Side-chain replacements in a nanobody modelled against the sulfur carrier protein ThiS

The surface covered by the nanobody took in two strands of the target, the loops beside them, a short helix and part of the C-terminal tail. The target was the sulfur carrier protein ThiS from Verrucomicrobiota, and the binder was a single antibody domain (VHH) of 116 residues. All structures and outcomes described here were predicted in silico, with binding judged from a model's score for the interface and never measured.

Target sequence: MSIQLNGKPHPLTAPITLSALLESLGLGGKPVVAELNGQPVLPRNFPSSQIQPGDSLEIITLAAGG

Starting nanobody sequence: EVQLQASGGGLVQAGGSLRLSCAASRSTFPILYWGWYRQAPGKQRELVASIIGDDNKEYPDSVKGRFAISRDNAENTVYLQMNSLKPEDTAVYYCNTVTGGLRMFWGQGTQVTVSS

Residues were numbered sequentially along each chain, not by an antibody scheme. In the starting model, the binder's CDR1 lay over target V33, CDR2 reached toward target P43, and CDR3 met the strands carrying target E35 and I60. Framework residue Y37 of the binder formed a hydrogen bond to the backbone of target L62. Each trial altered the running best, initially the starting design, and was compared with it.

The first trial made the replacement L102W in CDR3, where the leucine had packed against target V33, E35, E58, I59 and I60. The variant was predicted to bind far worse. The model could not place it on the target with confidence, so its contacts were unknown. A broad, rigid indole may have been too large for a site that accommodated a branched aliphatic side chain.

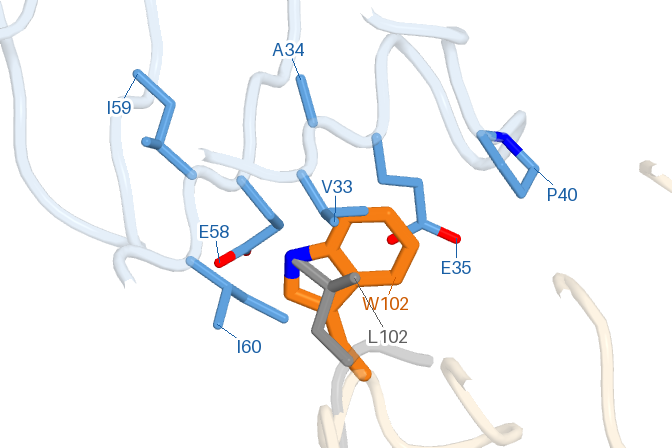
Binder replacement L102W, with the old side chain in gray, the new one in orange and target residues, including V33, E35 and I60, in blue. These views use one predicted model apiece and draw its polar contacts as dashes; some don't hold up in repeat predictions, and the text doesn't count them.

Next came L32V in CDR1, shortening a side chain that had rested on target V33 and P40. This proved far inferior by the score, and no reliable binding arrangement emerged. Valine is also hydrophobic, but it is a carbon shorter and branches next to the backbone, so it probably could not span the same patch.

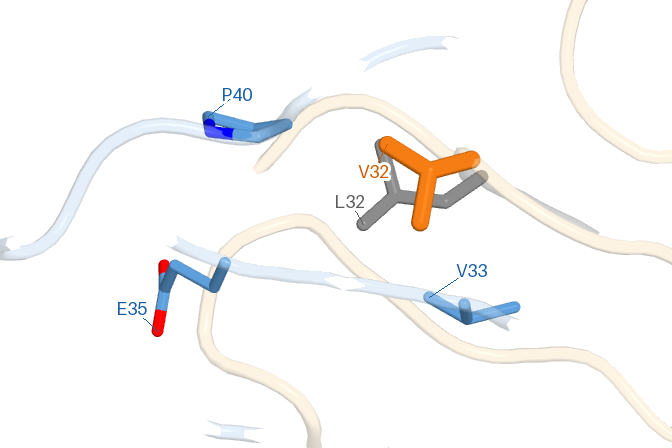
Binder replacement L32V beside target V33, E35 and P40.

In CDR2, I52L exchanged an isoleucine that had touched target P31, V32, V33 and P43 for its isomer. Predicted binding was worse, and the position of the nanobody became uncertain. Since the two residues have essentially the same volume and hydrophobicity, the result suggested that shape mattered here.

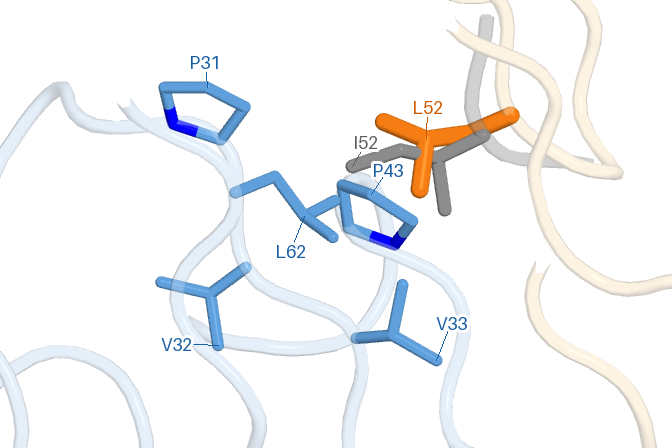
Binder replacement I52L among target P31, V32, V33 and P43.

The binder's Y33, in CDR1, had lain against target V33 and L62 and was the subject of the replacement Y33I. The change was predicted to be very harmful, leaving no dependable model of the complex. The flat aromatic ring had plausibly covered these two aliphatic residues in a way that a compact isoleucine could not.

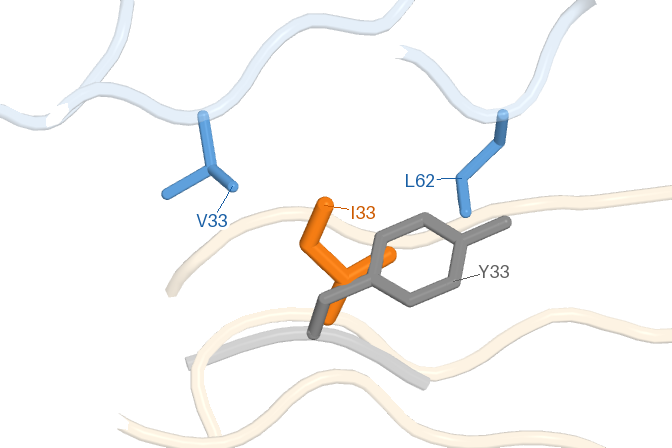
Binder replacement Y33I next to target V33 and L62.

The following trial introduced T99I in CDR3, at a threonine with no consistent contact with the target. It was predicted to be harmless but no improvement, and was not retained. The isoleucine also stayed clear of the target, which probably explained the tolerance. A salt bridge appeared elsewhere, between binder D55 and target R44, without any evident benefit.

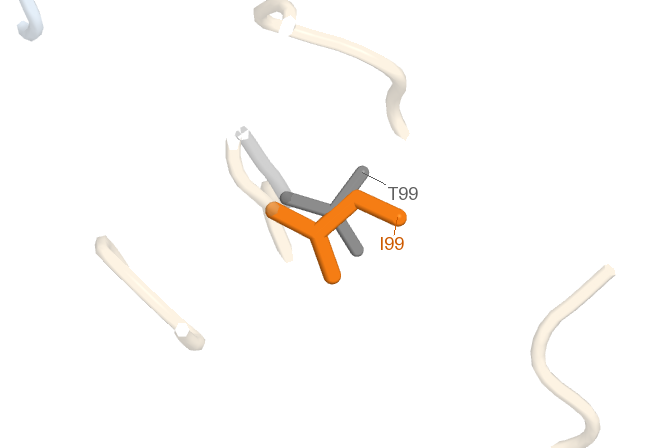
Binder replacement T99I, with no target residue near enough to be drawn.

At the adjacent CDR3 position, G100D gave a side chain to a glycine that had only grazed target E35. By the score the variant was far inferior, and it could not be docked convincingly. A carboxylate so near the target's glutamate may have been repelled, or the loop may have needed the backbone freedom of glycine. The trial did not separate these explanations.

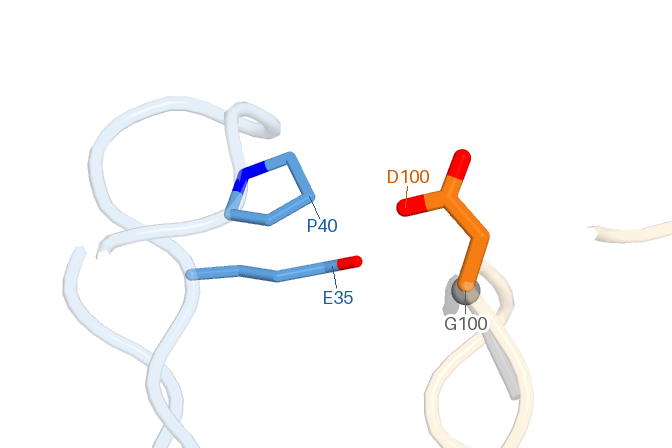
Binder replacement G100D, laid onto the earlier design's pose, near target E35 and P40.

With I52Y, an aromatic residue took the place of the CDR2 isoleucine that had contacted target P31, V32, V33 and P43. This variant was predicted to bind better and became the running best. The tyrosine packed against target V33, L42, P43 and L62. Binder D54 now touched target L42 and formed a salt bridge with R44, and binder L102 reached target A34, while binder N56 lost its contact with target P43. The larger ring appeared to fill this mostly nonpolar surface more fully than either aliphatic isomer, and may have helped seat the neighbouring loop.

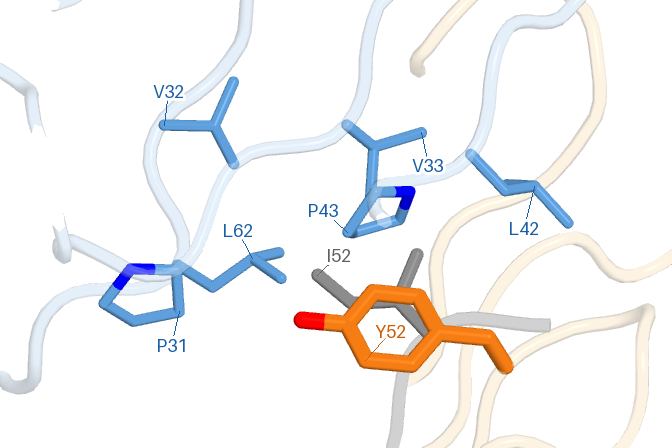
Binder replacement I52Y among target V33, L42, P43 and L62.

On this new background, D54P replaced the CDR2 aspartate that had packed against target L42 and R44 and paired with the arginine's charge. The prediction was of much worse binding, with no well-defined placement on the target. Proline removes both the charge and the backbone amide hydrogen, and it restricts the turn, so lost polar interactions or a distorted loop could have been responsible.

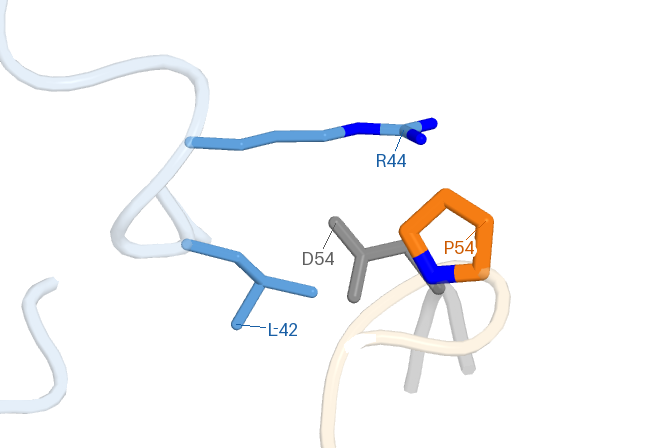
Binder replacement D54P, laid onto the earlier design's pose, beside target L42 and R44.

The replacement E58Y fell at the end of the binder's CDR2, where the glutamate had made no persistent contact with the target. It was superior by the score, and the design carrying I52Y/E58Y became the running best. The new tyrosine rested on target P31, and framework residue L47 of the binder came into contact with target P31 and A63. Binder Y52 gained a hydrogen bond to the backbone of target V32 while moving off L42 and L62, and the salt bridge from binder D54 to target R44 disappeared. Aromatic rings stack well on proline, and this extension of the interface was a likely source of the gain. The salt bridge, by contrast, seemed dispensable.

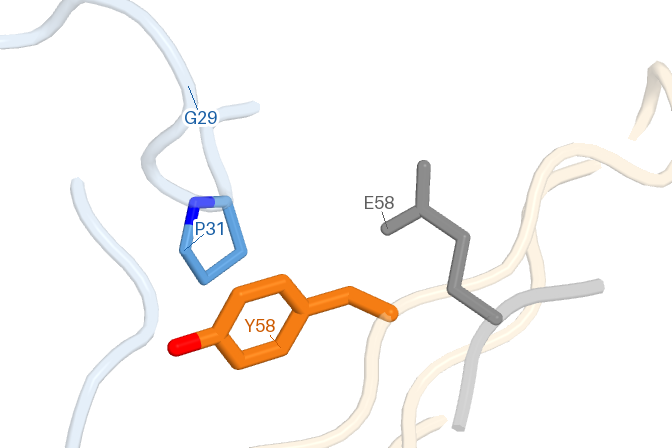
Binder replacement E58Y near target G29 and P31.

One residue earlier in CDR2, K57I altered a lysine that had not regularly touched the target. The replacement was predicted to be strongly harmful. The isoleucine made no steady contact either, but the interface shifted. Binder Y52 traded its hydrogen bond to the backbone of target V32 for one to V41 and touched V33, and binder L102 reached target I59. Meanwhile binder L32 left target V33, and binder L47 left target P31. An indirect effect on the seating of CDR2 was possible, although the contacts did not account for so large a decline.

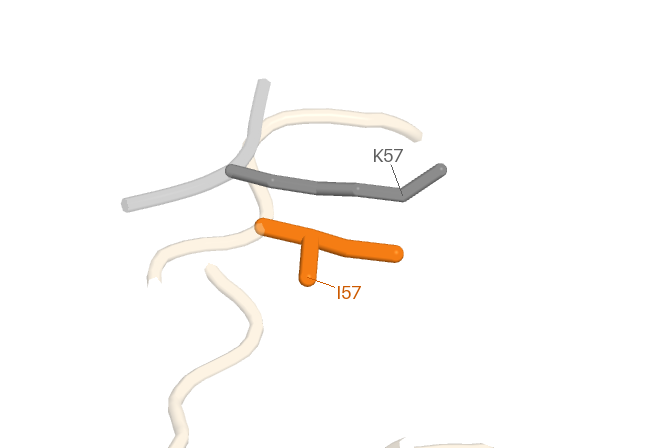
Binder replacement K57I, with no target residue within drawing range.

In CDR3, M104I replaced a methionine that had been in marginal contact with target I60 and L62. The two designs were about level by the score, and the methionine was kept. The isoleucine packed against target I60, while binder V98 added a contact with target L62 and binder L102 with target I59. These additions brought no predicted advantage, perhaps because the position lay at the rim of the interface.

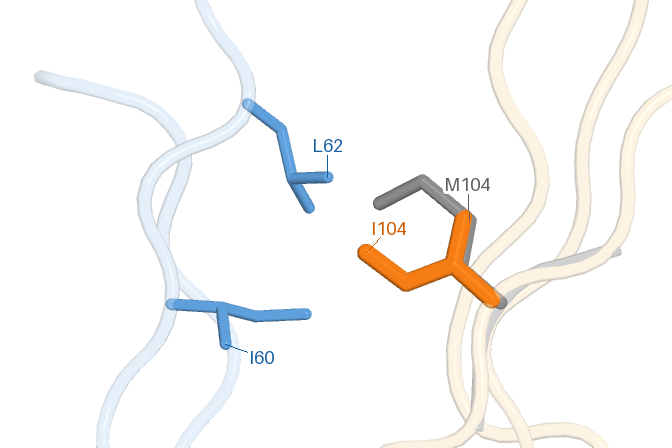
Binder replacement M104I beside target I60 and L62.

The replacement L102N put a polar residue of similar size in place of the CDR3 leucine, which in the running best lay against target V33, E35 and E58. Binding was predicted to be much worse. The asparagine touched target E35 and I60 but not V33, and binder L32 and V98 lost their respective contacts with target V33 and I60. An amide was probably a poor partner for the nonpolar face of these strands. Together with the tryptophan result, this suggested a need for both hydrophobicity and moderate size.

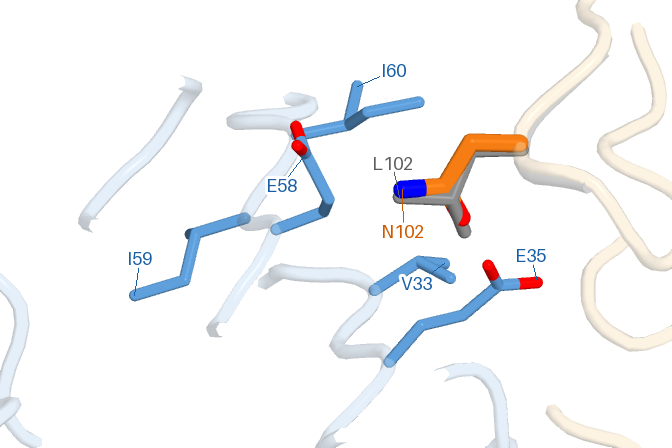
Binder replacement L102N among target V33, E35, E58, I59 and I60.

Another trial tested Y52D in CDR2. The tyrosine had packed against target V32 and P43 and formed a hydrogen bond to the backbone of V32. The aspartate variant was markedly inferior by the score, and the model found no trustworthy arrangement for it. A short, charged side chain would be expected to leave the valine and proline uncovered and to be costly to bury beside them.

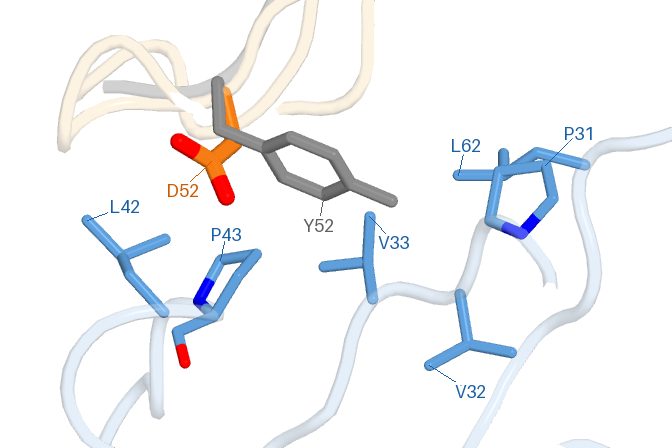
Binder replacement Y52D, laid onto the earlier design's pose, near target V32, V33 and P43.

At the base of CDR3, V98Y enlarged a valine that had sat against target V33 and I60. This was predicted to be harmful. The tyrosine packed against target V33 and E35 and formed a hydrogen bond to E35, as did the backbone of binder L102. However, the contact with target I60 was gone, and binder L32 and L102 both lost touch with target V33. The ring seemed to have crowded its neighbours off the hydrophobic centre, a loss that the new hydrogen bonds apparently did not repay.

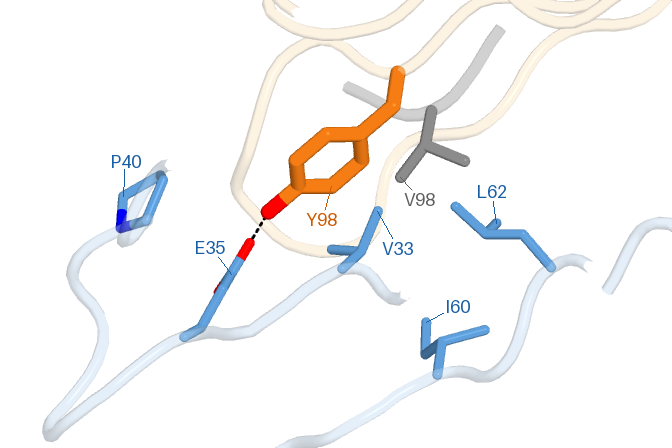
Binder replacement V98Y among target V33, E35, I60 and L62.

The replacement M104V shortened the CDR3 methionine that lightly brushed target I60 and L62. Predicted binding was essentially unchanged, and the running best stood. The valine only just reached target I60, and binder V98 again picked up target L62. As with isoleucine, the result implied that this peripheral position was indifferent among the hydrophobic residues tried.

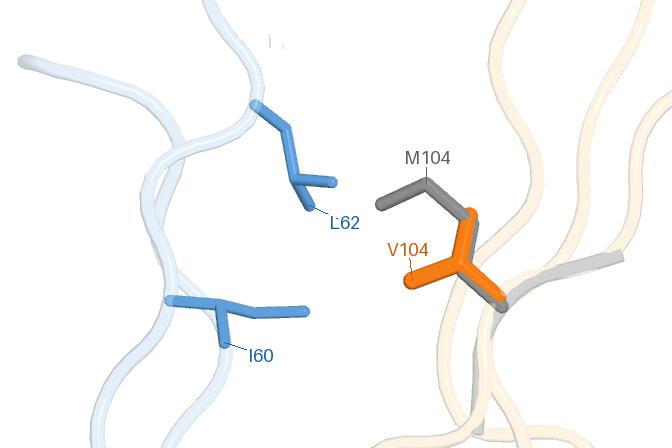
Binder replacement M104V next to target I60 and L62.

With binder Y58 in place, Y52I restored the original CDR2 residue, removing the tyrosine's packing on target V32 and P43 and its hydrogen bond to the V32 backbone. The reversion was predicted to bind worse. The isoleucine resumed its contacts with target P31, V32, V33 and P43, and binder L102 reached target I59. Binder D54, however, lost its packing against target L42 and R44 and its hydrogen bond to the R44 backbone. Tyrosine was thus preferred in both backgrounds, possibly in part because it held binder D54 against the target.

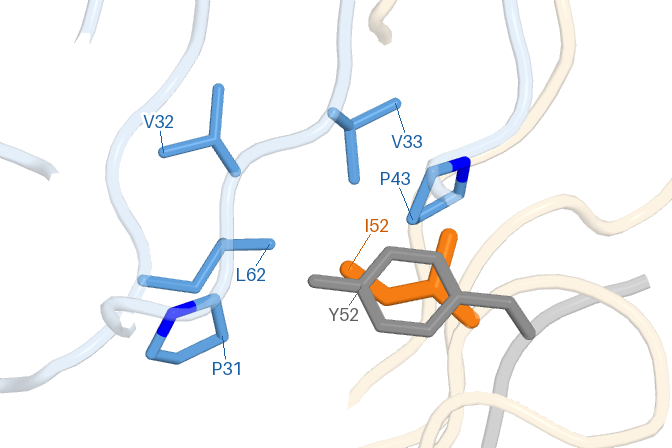
Binder replacement Y52I among target P31, V32, V33 and P43.

The best design overall carried I52Y/E58Y. It was far superior to the starting nanobody by the score, although its predicted interface was only moderately confident.

Final nanobody sequence: EVQLQASGGGLVQAGGSLRLSCAASRSTFPILYWGWYRQAPGKQRELVASIYGDDNKYYPDSVKGRFAISRDNAENTVYLQMNSLKPEDTAVYYCNTVTGGLRMFWGQGTQVTVSS

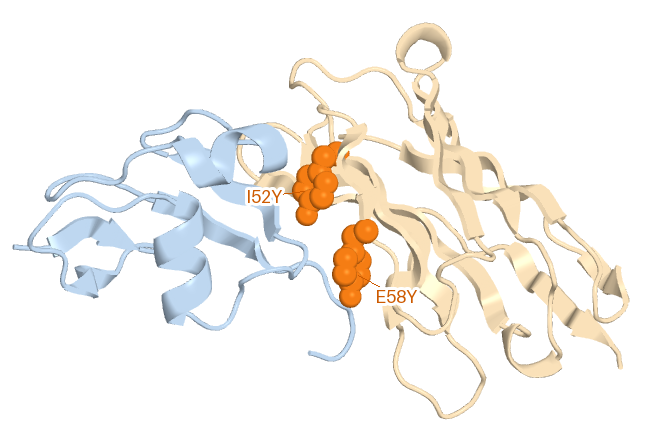
The whole final complex, with the target in pale blue, the binder in pale orange and the side chains changed by I52Y/E58Y as orange spheres.

Taken together, the predictions favored close hydrophobic coverage of target V33 and its surroundings, supplied by leucine at binder positions 32 and 102, tyrosine at 33 and a small aliphatic residue at 98. In CDR2 they favored tyrosine at 52 against target V32 and P43, tyrosine at 58 over target P31, and retention of aspartate at 54 beside target L42 and R44. Hydrogen bonds from binder Y37 to the backbone of target L62 and from the binder's G101 backbone to target E35 were present in both the starting and final models. Binder positions 99 and 104 tolerated the aliphatic residues tried, without gain. The predictions disfavored smaller side chains at binder positions 32 and 33, bulky aromatics at 98 and 102, asparagine at 102, leucine at 52, aspartate at 52 or 100, proline at 54 and isoleucine at 57.